# Redesigning a Minibinder Against YjbR

The target is the YjbR protein from Paraburkholderia, and the sequence shown may be only one domain of it.

Target sequence: MPSKIRNSLLWIFDAFEREPDYLCKRMFGCDAAYMDGLLCLVAADREKPFNGLLVCTSRDRHTALIEEMPALRPHPVLGKWLYVTQEDPEFEATAQHLSALVLARDPRVGVEPKPRKPRSARGNSVLPK

Starting binder design: SPEELDFERLEELFKETPGAVEEIRKARRAYRRYRETGSEEALEELRRLLKFIRNMFKLMAEAGYNPEIISEALRLIKRLEKAVQ

Every structure and every binding outcome described here comes from a structure prediction model, not from a measurement, so whether any of these designs really binds is unknown.

## M56F, A63L and E68V

Regarding the target, the mutant combining M56F, A63L and E68V is predicted to be a far worse binder than the reference, which is the best design so far and, at this point, the starting one. Met56 and Ala63 sit on the binder's third helix, Glu68 on its fourth. In the reference, Met56 lies against the target's Phe50 and Val77, and Ala63 against its Trp81, while Glu68 has no steady contact. The model cannot settle on a reliable placement for the mutant, so there are no new contacts to interpret. Two of the changes enlarge side chains already at the interface, and crowding is a possible reason. The reference stays as it was.

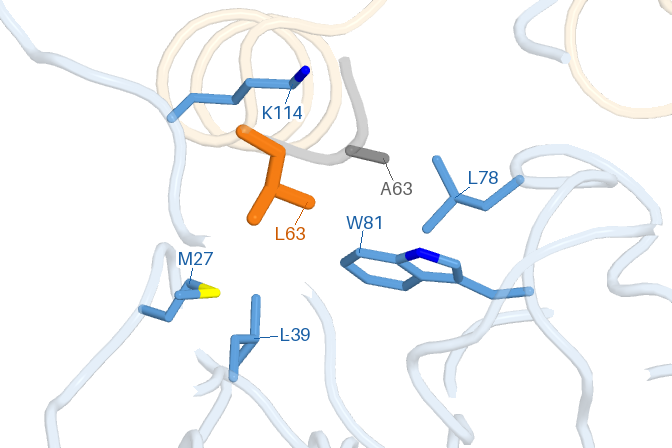
A63L, with the mutant laid onto the earlier design's pose: old side chain in gray, new one in orange, and the target's Met27, Leu39, Leu78, Trp81 and Lys114 in blue. In every panel, a dashed line is a polar contact in that particular model; the discussion ignores those that don't recur across predictions.

## F52W and L59I

My guess is that F52W and L59I together weaken predicted binding. Both residues are on helix 3. Phe52 starts out against the target's Glu47, Pro49 and Phe50; as Trp52 it keeps Phe50 but swaps the other two for Cys30 and Arg46. Leu59 touches Met27, Phe28, Phe50 and Leu78 on the target, and Ile59 holds only Phe28. The binder's Tyr65, in a loop, also loses its hydrogen bonds to the target's backbone at Val77 and Gly79 and its contact with Leu78. The smaller hydrophobic footprint at position 59 probably contributes, though the two changes were not separated. The reference is unchanged.

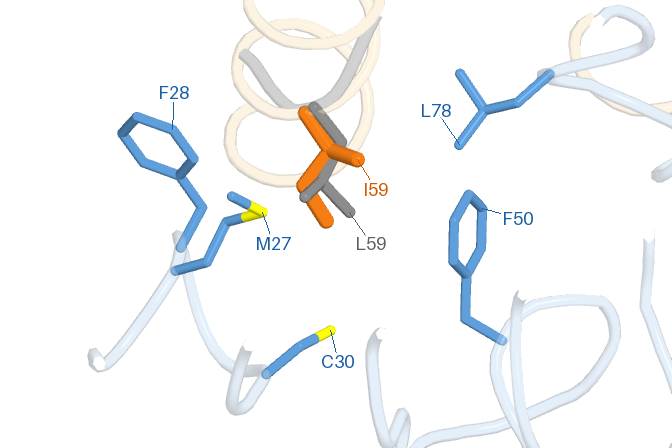
L59I, with the target's Met27, Phe28, Cys30, Phe50 and Leu78.

## R48K, F52I and E62R

Here's the takeaway for R48K, F52I and E62R: predicted binding deteriorates. All three positions are on helix 3. Lys48 preserves the salt bridge that Arg48 makes with the target's Glu47, as expected when one positive charge replaces another. Arg62 still rests on the target's Phe28, as Glu62 did. Ile52, however, has no steady contact where Phe52 had three. The backbone of the binder's Ala63 gains a hydrogen bond to the target's Lys80, which evidently does not compensate. Losing the aromatic ring at position 52 is the likeliest reason, but the changes came as a group. This mutant is set aside.

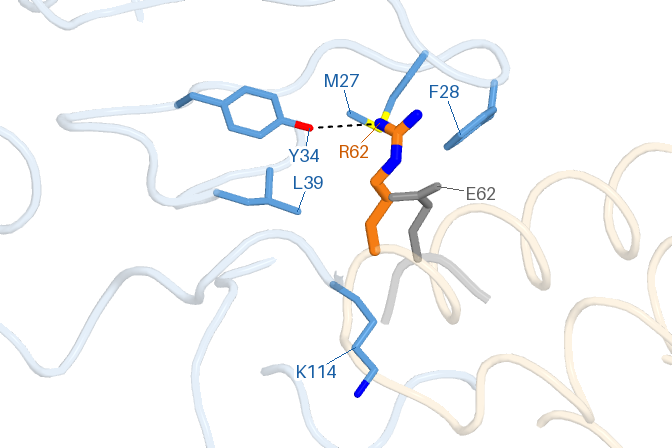
E62R, with the target's Met27, Phe28, Tyr34, Leu39 and Lys114.

## K26R

The K26R mutation is predicted to spare affinity for the target, leaving it about the same. Position 26 is on the binder's second helix. Lys26 has no steady contact with the target in the reference, and neither does Arg26 in the mutant. The change also keeps the positive charge, so a neutral outcome fits. With no gain to bank, the reference keeps its lysine.

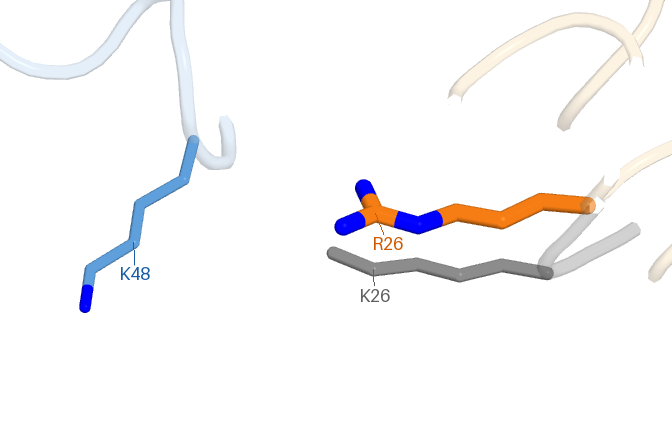
K26R, with the target's Lys48.

## K58I

Regarding the target, the K58I mutant is predicted to be a worse binder than the reference. Lys58 is on helix 3, where its side chain lies along the target's Phe28. Ile58 loses that contact and only grazes Met27. Phe52 also lets go of the target's Glu47, and Tyr65 loses both its hydrogen bond to the Val77 backbone and its contact with Leu78. Isoleucine is shorter than lysine and uncharged, which may be why it cannot cover Phe28 in the same way. Because this is a single change, the loss belongs to position 58. The reference stays put.

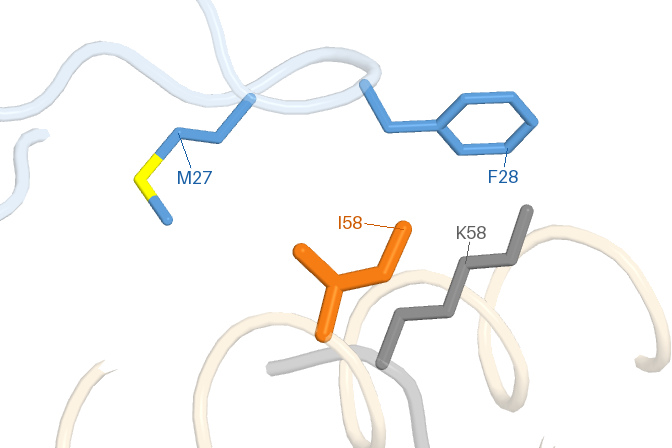
K58I, with the target's Met27 and Phe28.

## T17N

My guess is that T17N strengthens predicted binding, and by a large margin. Position 17 is in a loop of the binder. Thr17 simply rests against the target's Val77. Asn17 keeps that contact and adds a hydrogen bond from its side chain to the Val77 backbone. Asparagine's polar amide is well suited to bonding with exposed backbone, and that extra bond is the likely source of the gain. This mutant becomes the new reference, so Asn17 is carried forward.

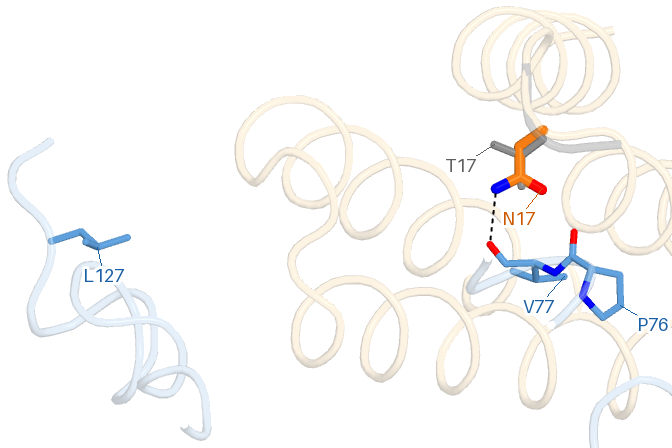
T17N, with the target's Pro76, Val77 and Leu127.

## G19W, F52Q and S71D

Here's the takeaway for G19W, F52Q and S71D: predicted binding deteriorates sharply. Gly19, on helix 2, only skims the target's Pro76 and Val77; Trp19 reaches Phe28 and Phe50 instead. On helix 3, Phe52 leaves Glu47 and Phe50, and Gln52 sits against Met27. Position 71, on helix 4, has no steady contact before or after. The whole binder shifts on the target. Leu59 gains Trp81, but Asn17 loses its hydrogen bond, Arg48 its salt bridge with Glu47, and Met56 its contact with Val77. A bulky tryptophan in place of glycine could well force such a shift, though the trio cannot be untangled. The reference is kept.

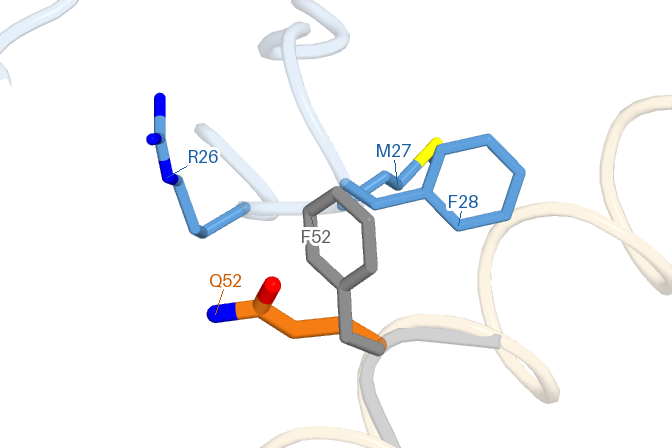
F52Q, with the old binder laid onto the new pose and the target's Arg26, Met27 and Phe28.

## E23F and M60W

The double mutation E23F and M60W is predicted to compromise affinity for the target severely. Glu23, on helix 2, lies against the target's Pro49; Phe23 keeps that and adds Val77. On helix 3, Met60 touches Val77 and Leu78, while Trp60 retains only Leu78. The binder moves as a whole. Glu62 drops Phe28 but forms a hydrogen bond to the target's Tyr34 and a backbone-to-backbone one with Lys114, and Tyr65 comes to rest on Lys80. Several contacts are therefore gained in a mutant that fares much worse. Two large aromatic rings may simply be too bulky here, but the contacts alone do not explain the size of the drop. The reference stands.

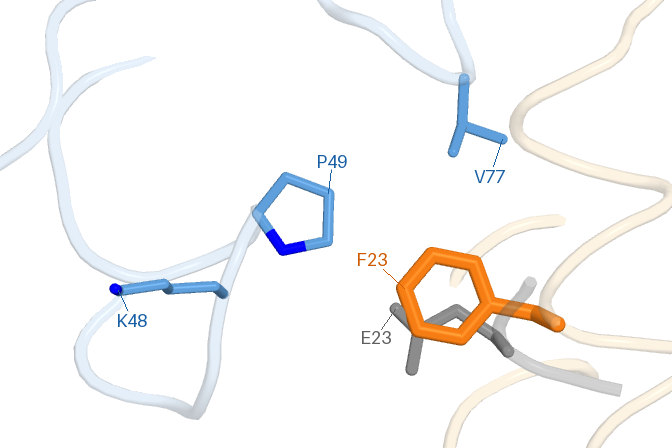
E23F, with the target's Lys48, Pro49 and Val77.

## N17Y, F52L and M60F

Regarding the target, the mutant with N17Y, F52L and M60F is predicted to be a far worse binder than the reference. Tyr17 loses the hydrogen bond that Asn17 makes to the Val77 backbone and scarcely meets Val77 at all. Leu52 keeps Glu47 but gives up Phe50. Phe60 holds the same two target residues as Met60, Val77 and Leu78. Elsewhere, Leu59 trades Phe28 for Leu78, and Glu62 loses Phe28. The lost hydrogen bond at position 17 is a probable factor, with the lost aromatic contact at 52 another; the group does not say how much each matters. Nothing is carried forward.

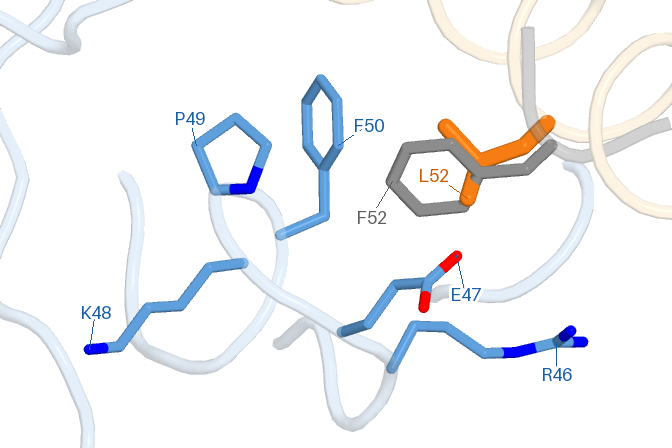
F52L, with the target's Arg46, Glu47, Lys48, Pro49 and Phe50.

## E45D and E62V

My guess is that E45D and E62V together strengthen predicted binding. Both are on helix 3. Position 45 has no steady contact with the target as either glutamate or aspartate, and the negative charge is kept. Position 62 lies against the target's Met27 and Phe28 in both versions. What differs is the character of the side chain: valine is hydrophobic and glutamate is charged, so Val62 is probably the better match for those two hydrophobic neighbors. That points to E62V, but neither change was tried alone. Both join the new reference.

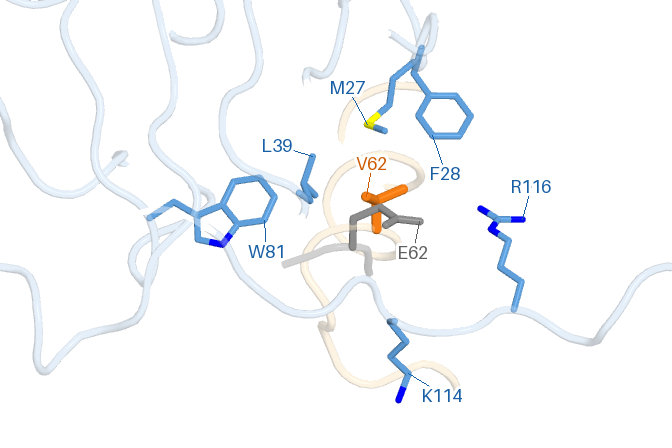
E62V, with the target's Met27, Phe28, Leu39, Trp81, Lys114 and Arg116.

## N17H, F52W and V62M

Here's the takeaway for N17H, F52W and V62M: predicted binding deteriorates sharply. His17 preserves the hydrogen bond to the Val77 backbone and adds contacts with Val77 and Leu127. Trp52 holds Phe50 but exchanges Glu47 and Pro49 for Arg46. Met62 keeps Met27 and loses Phe28. The binder shifts, and Asn55 gains a hydrogen bond to the target's backbone at Phe28. The larger side chains may not fit the original pose, but which one is responsible stays open. Keeping the bond at position 17 is evidently not enough by itself. The reference remains.

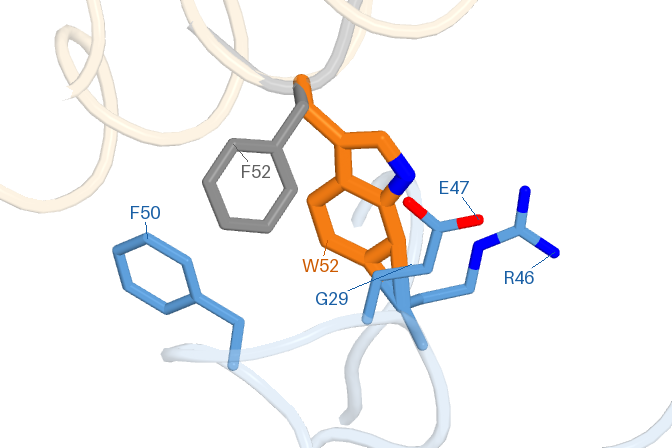
F52W, with the old binder laid onto the new pose and the target's Gly29, Arg46, Glu47 and Phe50.

## R48I and K58R

The paired mutation R48I and K58R is predicted to compromise affinity for the target severely. Arg48 forms a salt bridge with the target's Glu47; Ile48 has no charge to offer and no steady contact. Arg58 still lies against Phe28, just as Lys58 does. The missing salt bridge is the natural suspect, since the other contact survives, but R48I was not tested on its own. The reference keeps Arg48 and Lys58.

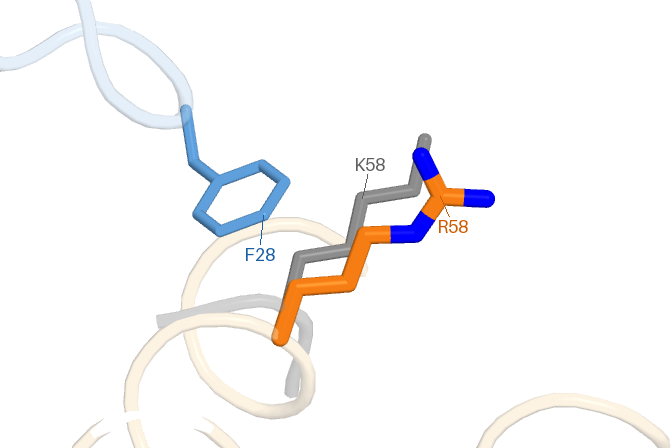
K58R, with the target's Phe28.

## E23V, K26R and E44R

Regarding the target, the mutant with E23V, K26R and E44R is predicted to be a better binder than the reference. On helix 2, Glu23 only brushes Lys48 and Pro49, whereas Val23 settles against Pro49. Lys26 has no steady contact, but Arg26 now makes a side-chain hydrogen bond to the target's backbone at Lys48. Position 44, on helix 3, stays without contact. Phe52 loses Pro49 in the process. The new hydrophobic contact and the new hydrogen bond both plausibly help, and the credit cannot be divided between them here. K26R made no such bond when tried alone on the starting design. All three changes enter the new reference.

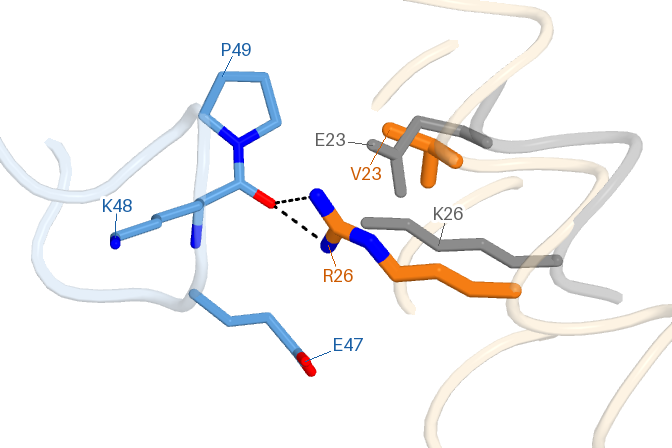
E23V and K26R, with the target's Glu47, Lys48 and Pro49.

## R26M

My guess is that R26M weakens predicted binding, and heavily. Arg26 holds the Lys48 backbone through a side-chain hydrogen bond. Met26 has no steady contact with the target. Methionine is a long side chain too, but it lacks arginine's charge and its capacity for strong hydrogen bonds, which probably accounts for the loss. As a single change, this shows that the reference depends on what sits at position 26. Arg26 stays.

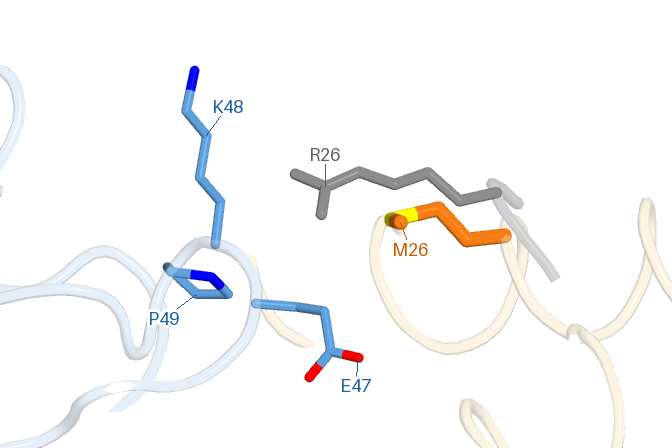
R26M, with the target's Glu47, Lys48 and Pro49.

## K58P

Here's the takeaway for K58P: predicted binding deteriorates sharply. Pro58 still touches the target's Phe28, as Lys58 does, so the local contact is not the problem. The binder shifts as a whole: Arg26 loses its hydrogen bond to the Lys48 backbone, Asn55 loses Phe28, and Met56 loses Phe50. Proline is poorly tolerated inside a helix, and disturbance of helix 3 is a likely reason for losses so far from the change itself. The reference retains Lys58.

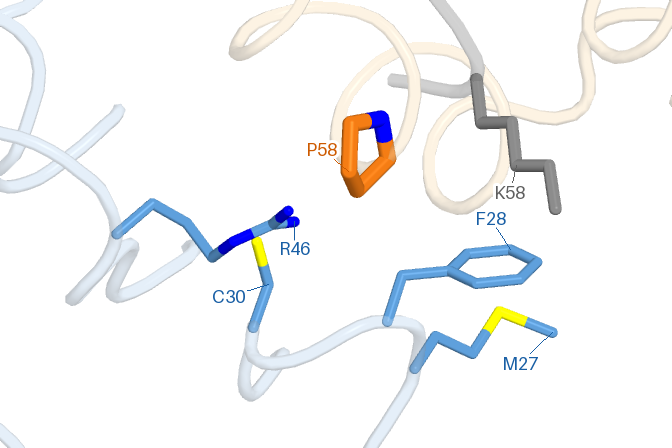
K58P, with the target's Met27, Phe28, Cys30 and Arg46.

## R26L and L49M

The double mutation R26L and L49M is predicted to compromise affinity for the target. Leu26 has no steady contact, so the hydrogen bond from Arg26 to the Lys48 backbone is gone. On helix 3, Leu49 only grazes the target's Glu47, and Met49 does not reach it steadily. The loss of a polar, charged side chain at position 26 is the likelier cause, in keeping with R26M, although L49M may add to it. The reference is unchanged.

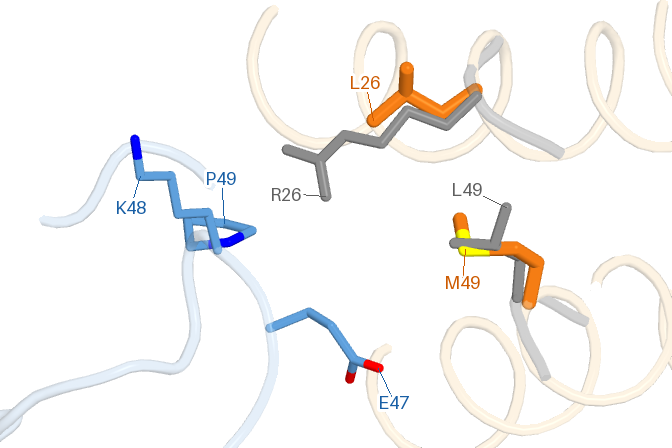
R26L and L49M, with the target's Glu47, Lys48 and Pro49.

## N55E and L59F

Regarding the target, the mutant with N55E and L59F is predicted to be a far worse binder than the reference. Asn55 lies against Phe28; Glu55 instead forms a salt bridge with the target's Arg46. Leu59 touches Met27, Phe28 and Phe50, while Phe59 moves to Cys30, Val42, Leu54 and Leu78. The binder shifts, and Arg26 loses its hydrogen bond, Arg48 its salt bridge and Phe52 its contact with Glu47. The larger ring at position 59 may be what displaces the binder, but the pair was not split. One new salt bridge does not offset the rest. The reference holds.

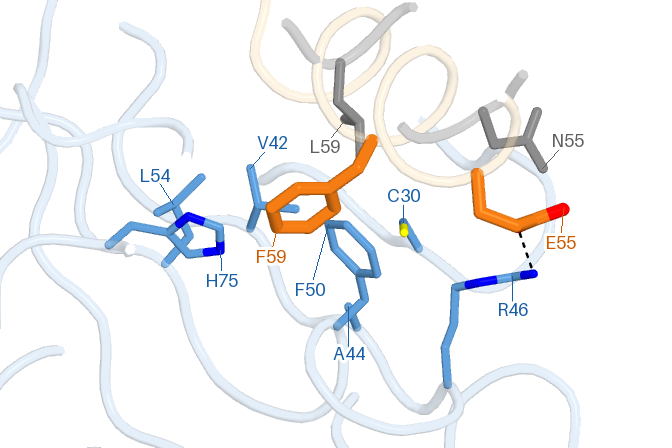
L59F and N55E, with the target's Cys30, Val42, Ala44, Arg46, Phe50, Leu54 and His75.

## V23A

My guess is that V23A weakens predicted binding, and by a large margin. Val23 rests against the target's Pro49; Ala23 makes no steady contact. Gly19 gains a backbone-to-backbone hydrogen bond with Pro76, which does not rescue the mutant. Alanine is hydrophobic but smaller, and probably too short to cover Pro49. This single change shows that valine's extra bulk matters to the reference, which keeps it.

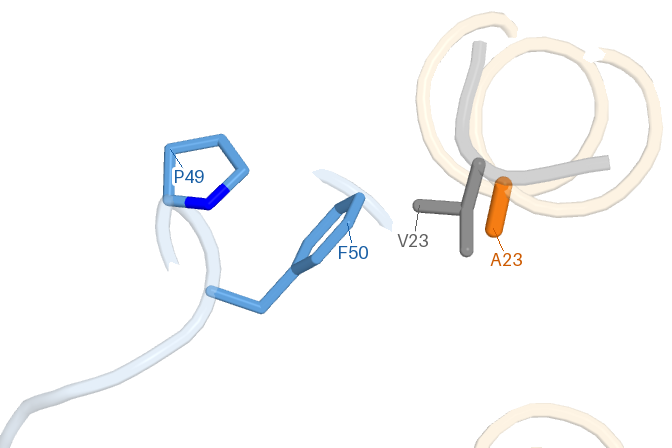
V23A, with the target's Pro49 and Phe50.

## The best design

The overall best is the mutant that brought in E23V, K26R and E44R on top of T17N, E45D and E62V. It is predicted to bind far better than the starting design.

Final binder design: SPEELDFERLEELFKENPGAVEVIRRARRAYRRYRETGSEEALRDLRRLLKFIRNMFKLMAVAGYNPEIISEALRLIKRLEKAVQ

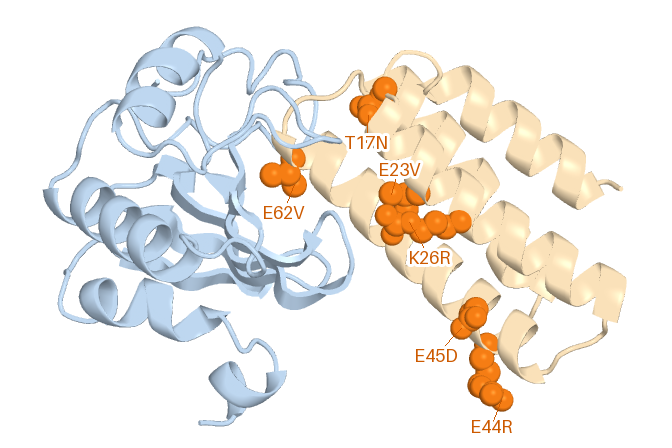
The whole final complex, with the target in pale blue, the binder in pale orange, and the side chains that differ from the start as orange spheres.

## What this target wants from a binder

The predictions favor a binder whose third helix covers the target's hydrophobic patch of Met27, Phe28, Phe50, Val77 and Leu78, with polar anchors around it.

At position 17, they favor a small polar side chain that bonds to the Val77 backbone. Asparagine clearly beats threonine; tyrosine and histidine appear only in losing groups, and histidine keeps the bond.

At position 23, a mid-sized hydrophobic side chain suits Pro49. Valine clearly beats alanine, while its advantage over glutamate was seen only alongside other changes. At position 26, arginine can bond to the Lys48 backbone, and hydrophobic replacements are best avoided. Its benefit depends on the surrounding design, since the same arginine was neutral in the starting one.

At position 48, a positive charge facing Glu47 looks sensible, though no change there was isolated. Position 58 favors lysine: isoleucine and proline each hurt when tried alone, and arginine was seen only beside the loss of Arg48.

Phe52, Met56, Leu59 and Met60 are best left alone on present evidence. Every replacement tried there came in a losing group, so the caution is reasonable but unproven for any one of them. At position 62, valine looks like a good partner for Met27 and Phe28, again with shared credit.

The broader advice is to avoid oversized side chains in this closely packed interface and proline within helix 3, and not to count contacts as if they were all equal. Several mutants gain new ones and are still predicted to bind much worse, often when the whole binder shifts and its established anchors are lost.